A helical minibinder against a Pecora lipocalin-family protein

A tyrosine on one of the target's strands lies amid this site, with other aromatic rings and charged side chains nearby. The target is a lipocalin/cytosolic fatty-acid binding domain-containing protein from Pecora, and the binder has 72 residues and two helices. All structures and binding effects here are model predictions, not experimental findings.

Target: MKVLVLSLLLGLVCDAQEADDQKTLSQLSGKWRTVYIASTRPEKIAEDGPFRAHVRYLVFDGEQGTVDFYFYVKLNGEWVAKHVTGQKTENNTYVVEYEGENKFEVIYASDTVLVVSVVNKDKNKKCGEIQLAGIFVKVNDIEEKALEIFKELLKLKGIEEKYIVNFFKGGDCPPCA

Starting binder: DELFSEEALKELLENYYKKQKKLFKKFRKKVKKNPGNEFKGMEKFDKEYDKSEEKFQKRRADLEKKLKEAQQ

Computed backbone of the complex, before any changes:
């Protein structure tokens, strides 16, 4: 009973299953911070890489079928604020135009953690698809379950753990409020 | 009492998400109007968002406590 009463009417609680999927995703909206990103292309998440994204806000809109990303990247040594919008397709996957086409998916969600999957298709299809995975948090702690799911996701994507970028470890931080 | 508390919590959550939608709509418009000054707009929005979030969390905690007490 505690789980049903709690502040987290997230993906584990299904009061009106089909109609509430859109409302459940909208409940994931808020202030988030990137903790980990990993990729099959480490240069994309390295210093000055376009996928080294410091998330600030994610906004899901169930009526419009959209997700808005508000984040910072460092480009040519300068912090740049970015805003991109993704459009929902099927199966809770979103198509987002940013450095090519991206398929974004929330793999695991709690009130404090998101584990996400991104598949990027570069404009040059000869290079194939780029796999990315990430963890966003609202607090400075990561649930062990979320970390386990993230590591399993990396295995499925063929990403070695040594290529995980830890955003809390470095001194490279955009201006904070 | 349990049904009343559940209804109040549901209503609080619905109003919260409506408010959040309006808050982010204003934010999106402000970001669009001030290209090249997004860092300053983000900083101001952080403060507004944090105040709204704190109020909501306090209200939700109070209602959840009442609901737990009604369930014995």
């Amino acid at each position: 009973m505690k789980v049903l009463v709690l502040s987290l009417l997230l993906g584990l609680v299904c009061d009106a299953q089909e109609a509430d999927d859109q409302k459940t995703l909208s409940q994931l909206s808020g202030k988030w911070r990137t903790v980990y990103i990993a990729s099959t292309r480490p240069e994309k998440i390295a210093e000055d890489g376009p996928f080294r994204a410091h998330v600030r806000y994610l906004v899901f809109d169930g009526e419009q079928g959209t997700v808005d990303f508000y984040f910072y990247v460092k480009l040519n040594g300068e912090w740049v604020a970015k805003h991109v919008t993704g459009q929902k397709t099927e199966n809770n996957t979103y198509v987002v135009e940013y450095e090519g086409e991206n398929k974004f998916e929330v793999i695991y969600a709690s009130d404090t953690v998101l584990v996400v999957s991104v598949v990027n298709k570069d404009k040059n299809k000869k290079c194939g698809e780029i796999q990315l995975a990430g963890i966003f948090v609202k607090v400075n702690d990561i649930e062990e379950k979320a970390l386990e799911i993230f590591k399993e996701l990396l295995k499925l994507k063929g990403i070695e753990e040594k290529y995980i970028v830890n955003f809390f470890k470095g001194g490279d931080c955009p201006p904070c409020a | 009492d349990e049904l009343f508390s559940e209804e109040a919590l549901k209503e609080l959550l619905e109003n919260y998400y409506k408010k959040q939608k309006k808050l982010f709509k204003k934010f999106r418009k402000k970001v669009k109007k001030n290209p090249g000054n997004e860092f300053k707009g983000m900083e101001k929005f952080d403060k507004e968002y944090d105040k709204s979030e704190e109020k909501f969390q306090k209200r939700r905690a109070d209602l959840e406590k009442k609901l737990k007490e009604a369930q014995q």

That tyrosine is the target's Tyr57. Each step alters the running best, initially the starting binder, and is compared with it. Swapped residues are always the binder's, and the partners they touch are the target's.

Step 1 swaps leucine 13 to aspartate and tyrosine 49 to valine. Leu13 has no steady partner, while Tyr49 lies against Gly30, Lys31 and Tyr57 and hydrogen-bonds to the Lys31 backbone. Is binding better? No, it is predicted to be far worse. No reliable pose emerges, plausibly because valine lacks the ring's reach and hydroxyl, though Asp13 could also unsettle the first helix.

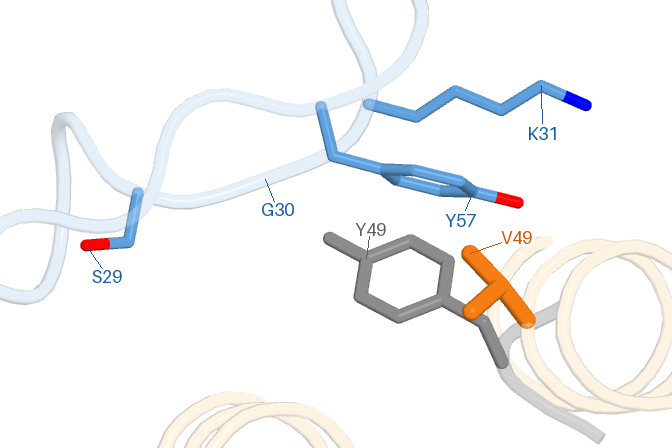
Tyrosine 49 to valine near target Gly30, Lys31 and Tyr57, with the old side chain gray, the new one orange and target residues blue. Here and below, any dashes link polar atoms that lie close in one sampled model; the description keeps to bonds found in a majority of the models.

Step 2 swaps arginine 28 to serine and aspartate 46 to valine. Arg28 forms a salt bridge with Asp68; Asp46 bridges to Lys31, hydrogen-bonds to Tyr57 and touches Ala177. Would you call this favourable? The prediction is strongly unfavourable. The binder finds no dependable placement, perhaps because each helix loses a charge pairing.

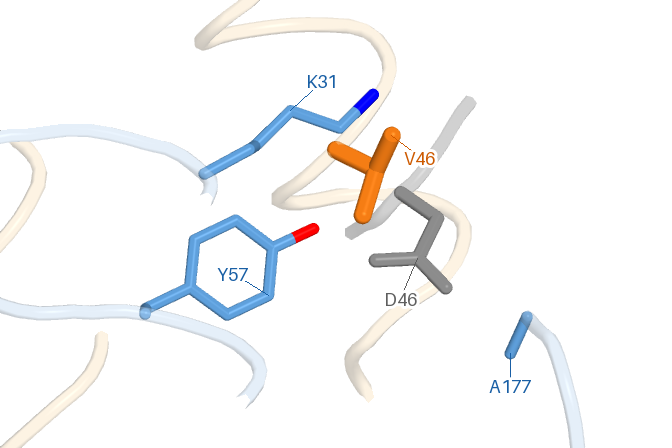
Aspartate 46 to valine, with target Lys31, Tyr57 and Ala177.

Step 3 swaps aspartate 50 to tryptophan, arginine 60 to tyrosine and lysine 68 to tryptophan. Only Asp50 has a steady partner, forming a salt bridge with Lys31. Does this compromise binding? Yes, severely, in the model. The pose becomes uncertain; losing an acid beside Lys31 is one likely contributor.

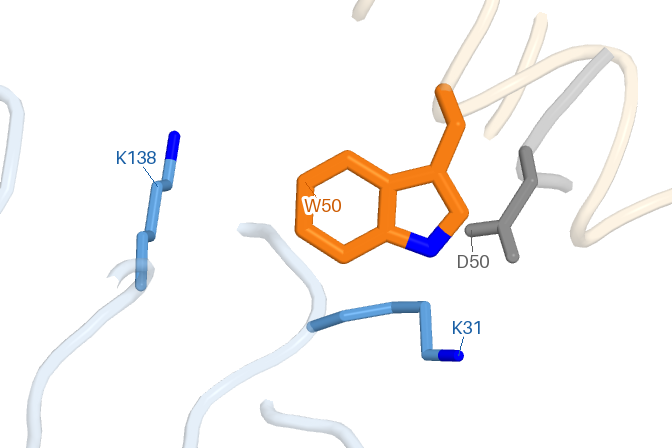
Aspartate 50 to tryptophan, with target Lys31 and Lys138.

Step 4 swaps tyrosine 17 to methionine, aspartate 46 to glutamate and glutamate 64 to methionine. Tyr17 rests on Gln27, Asp46 holds Lys31 and Tyr57, and Glu64 has no steady contact. How does this compare? It is expected to underperform badly. No trustworthy pose remains, so keeping the charge at 46 is not enough in this combination.

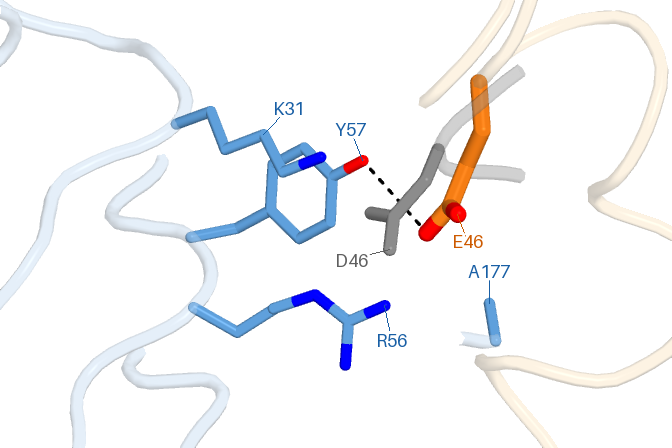
Aspartate 46 to glutamate, with target Lys31, Arg56, Tyr57 and Ala177.

Step 5 swaps lysine 21 to arginine, tyrosine 49 to valine and aspartate 50 to glutamate. Lys21 pairs with Glu63, Tyr49 covers Gly30, Lys31 and Tyr57, and Asp50 pairs with Lys31. Stronger, weaker or unchanged? Much weaker, by prediction. Placement is again unreliable, and with the charges preserved, suspicion falls on the missing ring.

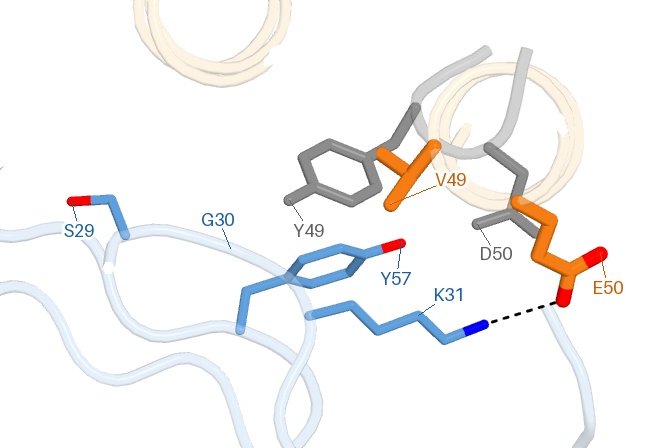
Tyrosine 49 to valine and aspartate 50 to glutamate, with target Ser29, Gly30, Lys31 and Tyr57.

Step 6 swaps lysine 21 to arginine and phenylalanine 24 to tyrosine. Lys21 bridges to Glu63, and Phe24 nestles against Gly30, Tyr57 and Val59. Does binding improve? No, computed binding is far worse. The model cannot settle on a pose. A hydroxyl may fit poorly in that largely nonpolar patch, but Arg21 could share the blame.

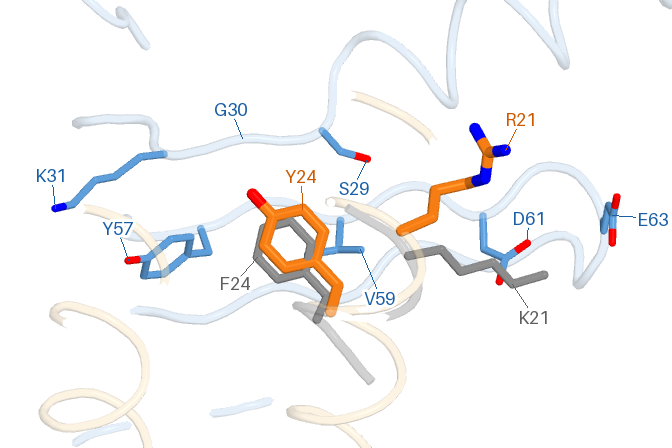
Phenylalanine 24 to tyrosine and lysine 21 to arginine, with target Gly30, Tyr57, Val59 and Glu63.

Step 7 swaps phenylalanine 27 to tryptophan and phenylalanine 45 to tyrosine. The old rings meet Tyr70 and Tyr57, respectively. Is the change favourable? No, it is modelled as unfavourable. Trp27 reaches Tyr57 and Val59 as well as Tyr70, but Tyr45 only grazes Tyr57. The binder shifts and loses its salt bridges to Glu63 and Asp68, suggesting that the larger rings together disturb its seating.

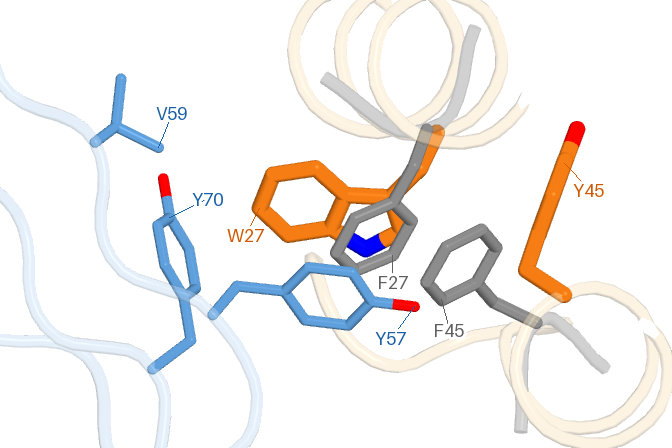
Phenylalanine 27 to tryptophan and phenylalanine 45 to tyrosine, with target Tyr57, Val59 and Tyr70 and the old binder laid onto the new pose.

Step 8 swaps phenylalanine 39 to valine, tyrosine 49 to leucine and leucine 67 to tryptophan. Phe39 touches Tyr72, Trp79, Val80 and Pro175, Tyr49 lies over Gly30, Lys31 and Tyr57, and Leu67 has no steady partner. Does binding suffer? Yes, heavily, the model predicts. No credible pose appears. Like valine, leucine cannot supply Tyr49's hydrogen bond, which may matter.

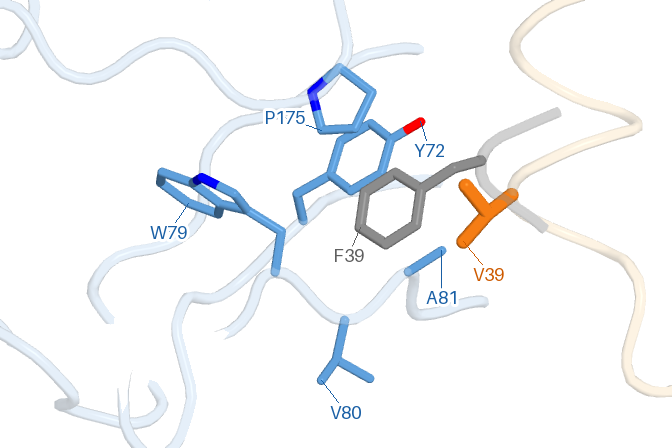
Phenylalanine 39 to valine, with target Tyr72, Trp79, Val80 and Pro175.

Step 9 swaps arginine 28 to lysine and glutamate 64 to arginine. Arg28 pairs with Asp68, and Glu64 makes no steady contact. How does this measure up? It is expected to outperform the running best by far, and replaces it. Lys28 keeps the salt bridge and also lies against Asp68 and His83, while Arg64 has no steady partner. The slimmer lysine may fit better, but the credit cannot be divided.

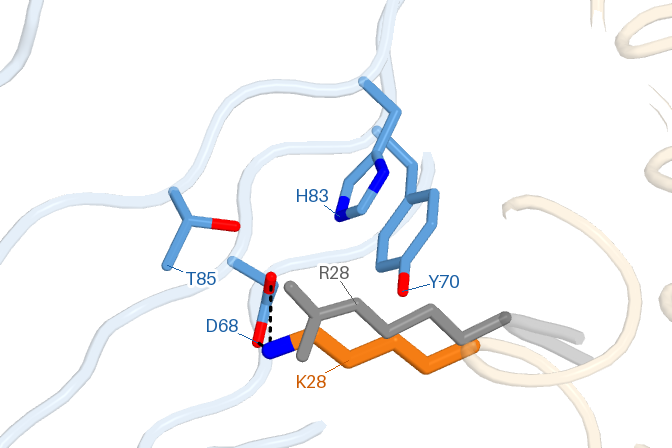
Arginine 28 to lysine, with target Asp68, Tyr70, His83 and Thr85.

Step 10 swaps lysine 25 to arginine, phenylalanine 39 to glutamine and glutamate 43 to glutamine. Lys25 has no steady partner, Phe39 touches Tyr72, Trp79, Val80, Ala81 and Pro175, and Glu43 touches Ala177. Stronger, weaker or the same? Stronger, by prediction, so these swaps are carried forward too. Arg25 bridges to Asp61 and Glu63, Gln39 retains Tyr72 and Pro175, and Gln43 brushes that region. The binder's Met42 trades target Tyr57 for Phe71. The new charge pairing plausibly outweighs the lost packing.

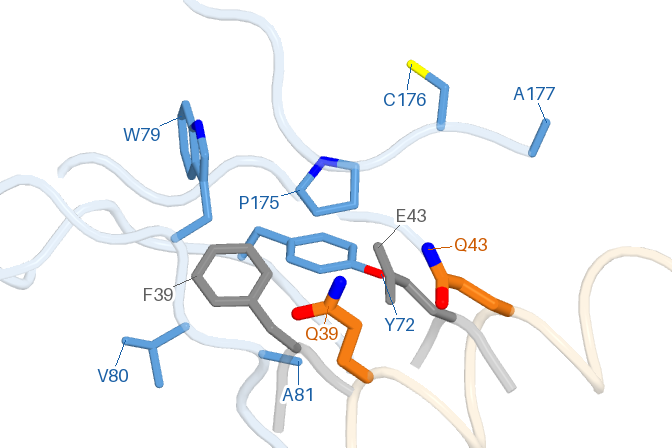
Phenylalanine 39 to glutamine and glutamate 43 to glutamine, with target Tyr72, Trp79, Pro175 and Ala177.

Step 11 swaps tyrosine 17 to methionine and phenylalanine 45 to histidine. These rings rest on Gln27 and Tyr57, respectively. Is binding better afterwards? No, it is predicted to be much worse. The pose moves: Met17 meets Lys138, His45 hardly reaches Tyr57, and the Lys21–Glu63 and Arg25–Asp61 bridges break. The smaller, more polar histidine may cover Tyr57 poorly.

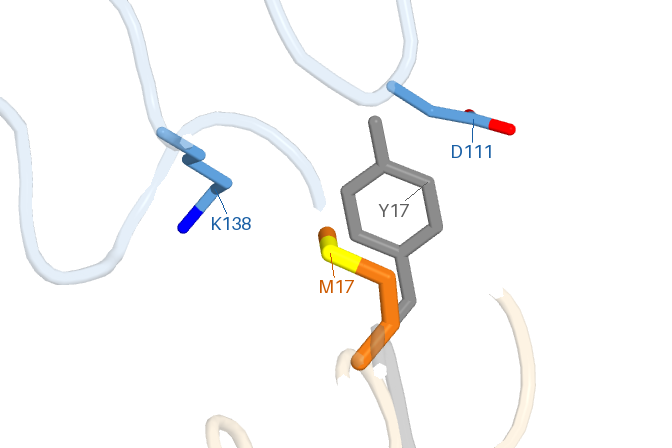
Tyrosine 17 to methionine, with target Asp111 and Lys138 and the old binder laid onto the new pose.

Step 12 swaps tyrosine 16 to histidine, phenylalanine 27 to methionine and aspartate 46 to glutamate. Tyr16 has no steady contact, Phe27 meets Tyr70, and Asp46 now bridges to Lys31 and Arg56 while hydrogen-bonding to Tyr57. Could this be favourable? The prediction is unfavourable. Met27 touches Tyr57 and Tyr70, but Glu46, though still paired with Lys31, loses the Arg56 bridge and the hydrogen bond. The longer acid probably fits this network less well.

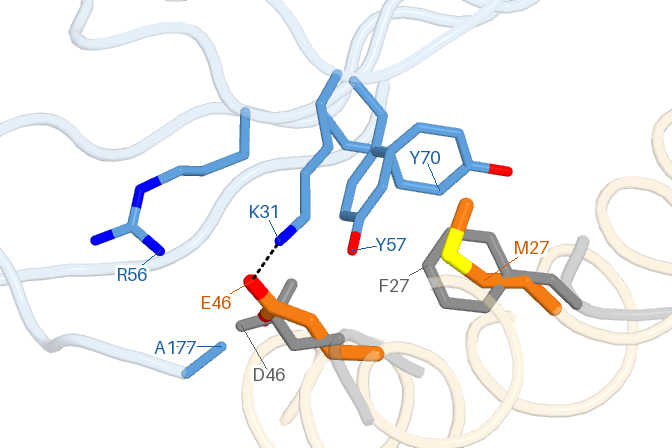
Aspartate 46 to glutamate and phenylalanine 27 to methionine, with target Lys31, Arg56, Tyr57 and Tyr70.

Step 13 swaps leucine 3 to tyrosine, glutamate 6 to aspartate and phenylalanine 27 to tryptophan. Only Phe27 has a steady partner, Tyr70. Is binding compromised? No, it roughly matches the running best in the model, and the swaps are not kept. Trp27 adds Tyr57, while the binder's Val31 loses Tyr70, so gains and losses may cancel. This points toward Tyr45 as the trouble in step 7, although the background differs.

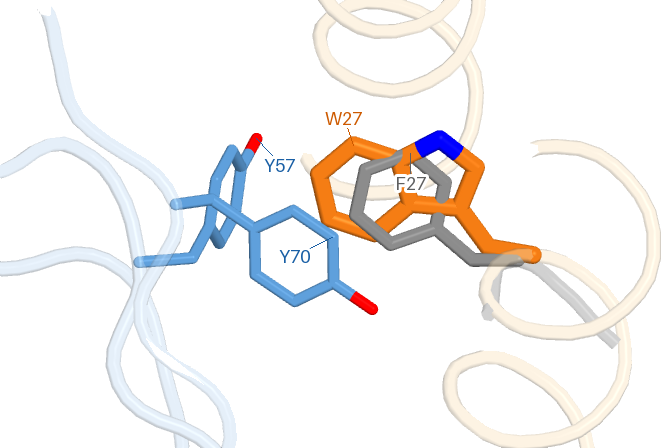
Phenylalanine 27 to tryptophan, with target Tyr57 and Tyr70.

Step 14 swaps glutamate 2 to leucine and phenylalanine 45 to histidine. Glu2 has no steady contact, and Phe45 leans on Tyr57. How does this fare? It is expected to fall far short. The pose is unresolved, and His45 is the likelier cause, being the swap at the interface.

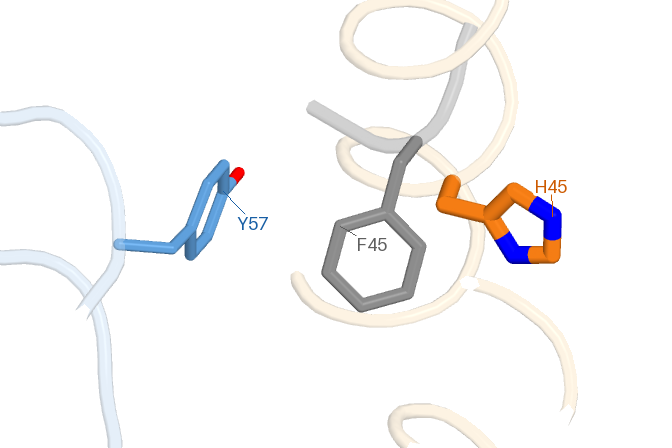
Phenylalanine 45 to histidine, with target Tyr57 and the variant laid onto the earlier design's pose.

Step 15 swaps phenylalanine 45 to histidine and arginine 60 to lysine. Phe45 sits against Tyr57, and Arg60 has no steady partner. Stronger, weaker or no change? Far weaker, as computed. His45 only skims Tyr57, the binder shifts, and its Arg25 parts from Asp61 and Glu63. With so mild a companion swap, this suggests that Phe45 helps seat the whole binder.

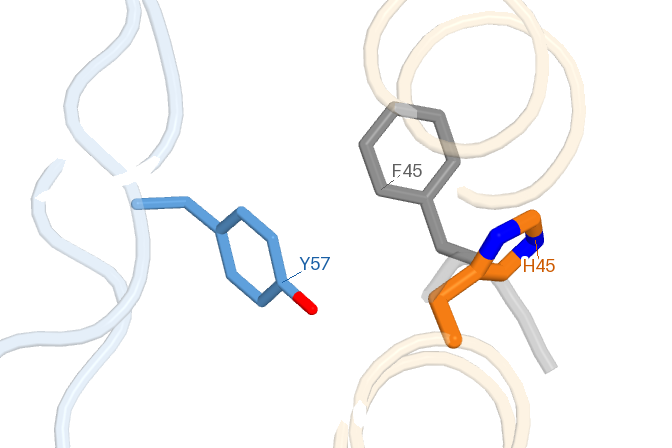
Phenylalanine 45 to histidine, with target Tyr57.

Step 16 swaps tyrosine 17 to methionine, lysine 32 to glycine and aspartate 46 to glutamate. Tyr17 touches Gln27, Lys32 grazes His83, and Asp46 links Lys31, Arg56 and Tyr57. Is binding better? No, the prediction is worse. Met17 touches Ser26 and Gln27, Gly32 has no steady contact, and Glu46 keeps only Lys31. The thinner polar network is a likely cause, and glycine may also loosen the helix.

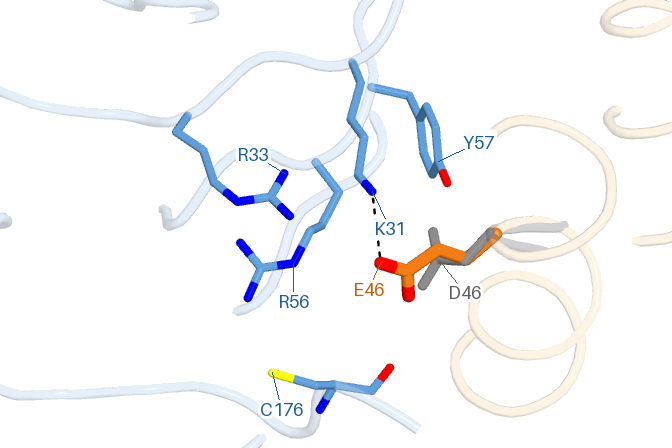
Aspartate 46 to glutamate, with target Lys31, Arg56 and Tyr57.

The best design overall comes from step 10 and carries Arg25, Lys28, Gln39, Gln43 and Arg64. It is predicted to bind far better than the start, with a confidently modelled interface.

Final binder: DELFSEEALKELLENYYKKQKKLFRKFKKKVKKNPGNEQKGMQKFDKEYDKSEEKFQKRRADLRKKLKEAQQ

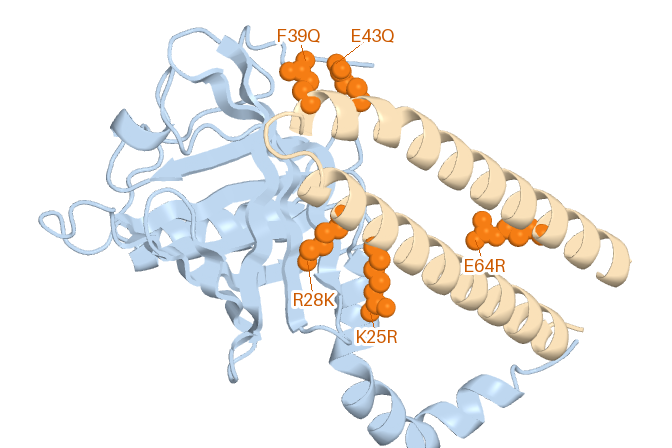
The final complex, with the target pale blue, the binder pale orange and side chains that differ from the start as orange spheres.

The predictions favour surrounding the target's Tyr57 and neighbouring Gly30 with the binder's Phe24, Phe45 and Tyr49. They favour short acids at binder positions 46 and 50 for target Lys31, with Asp46 also reaching Arg56 and Tyr57. Opposite the target's acidic Asp61, Glu63 and Asp68, they favour the binder's Lys21, Arg25 and Lys28. Binder Tyr17 rests on target Gln27, and Met42 lies against target Tyr70 and Tyr72. Position 27 accepts phenylalanine or tryptophan, and 39 can be glutamine. Swaps always come in groups here, so individual lessons are inferences, but the predictions argue against polar rings at 24 or 45, aliphatic side chains at 49, lengthening Asp46 and removing the interface's charge pairs.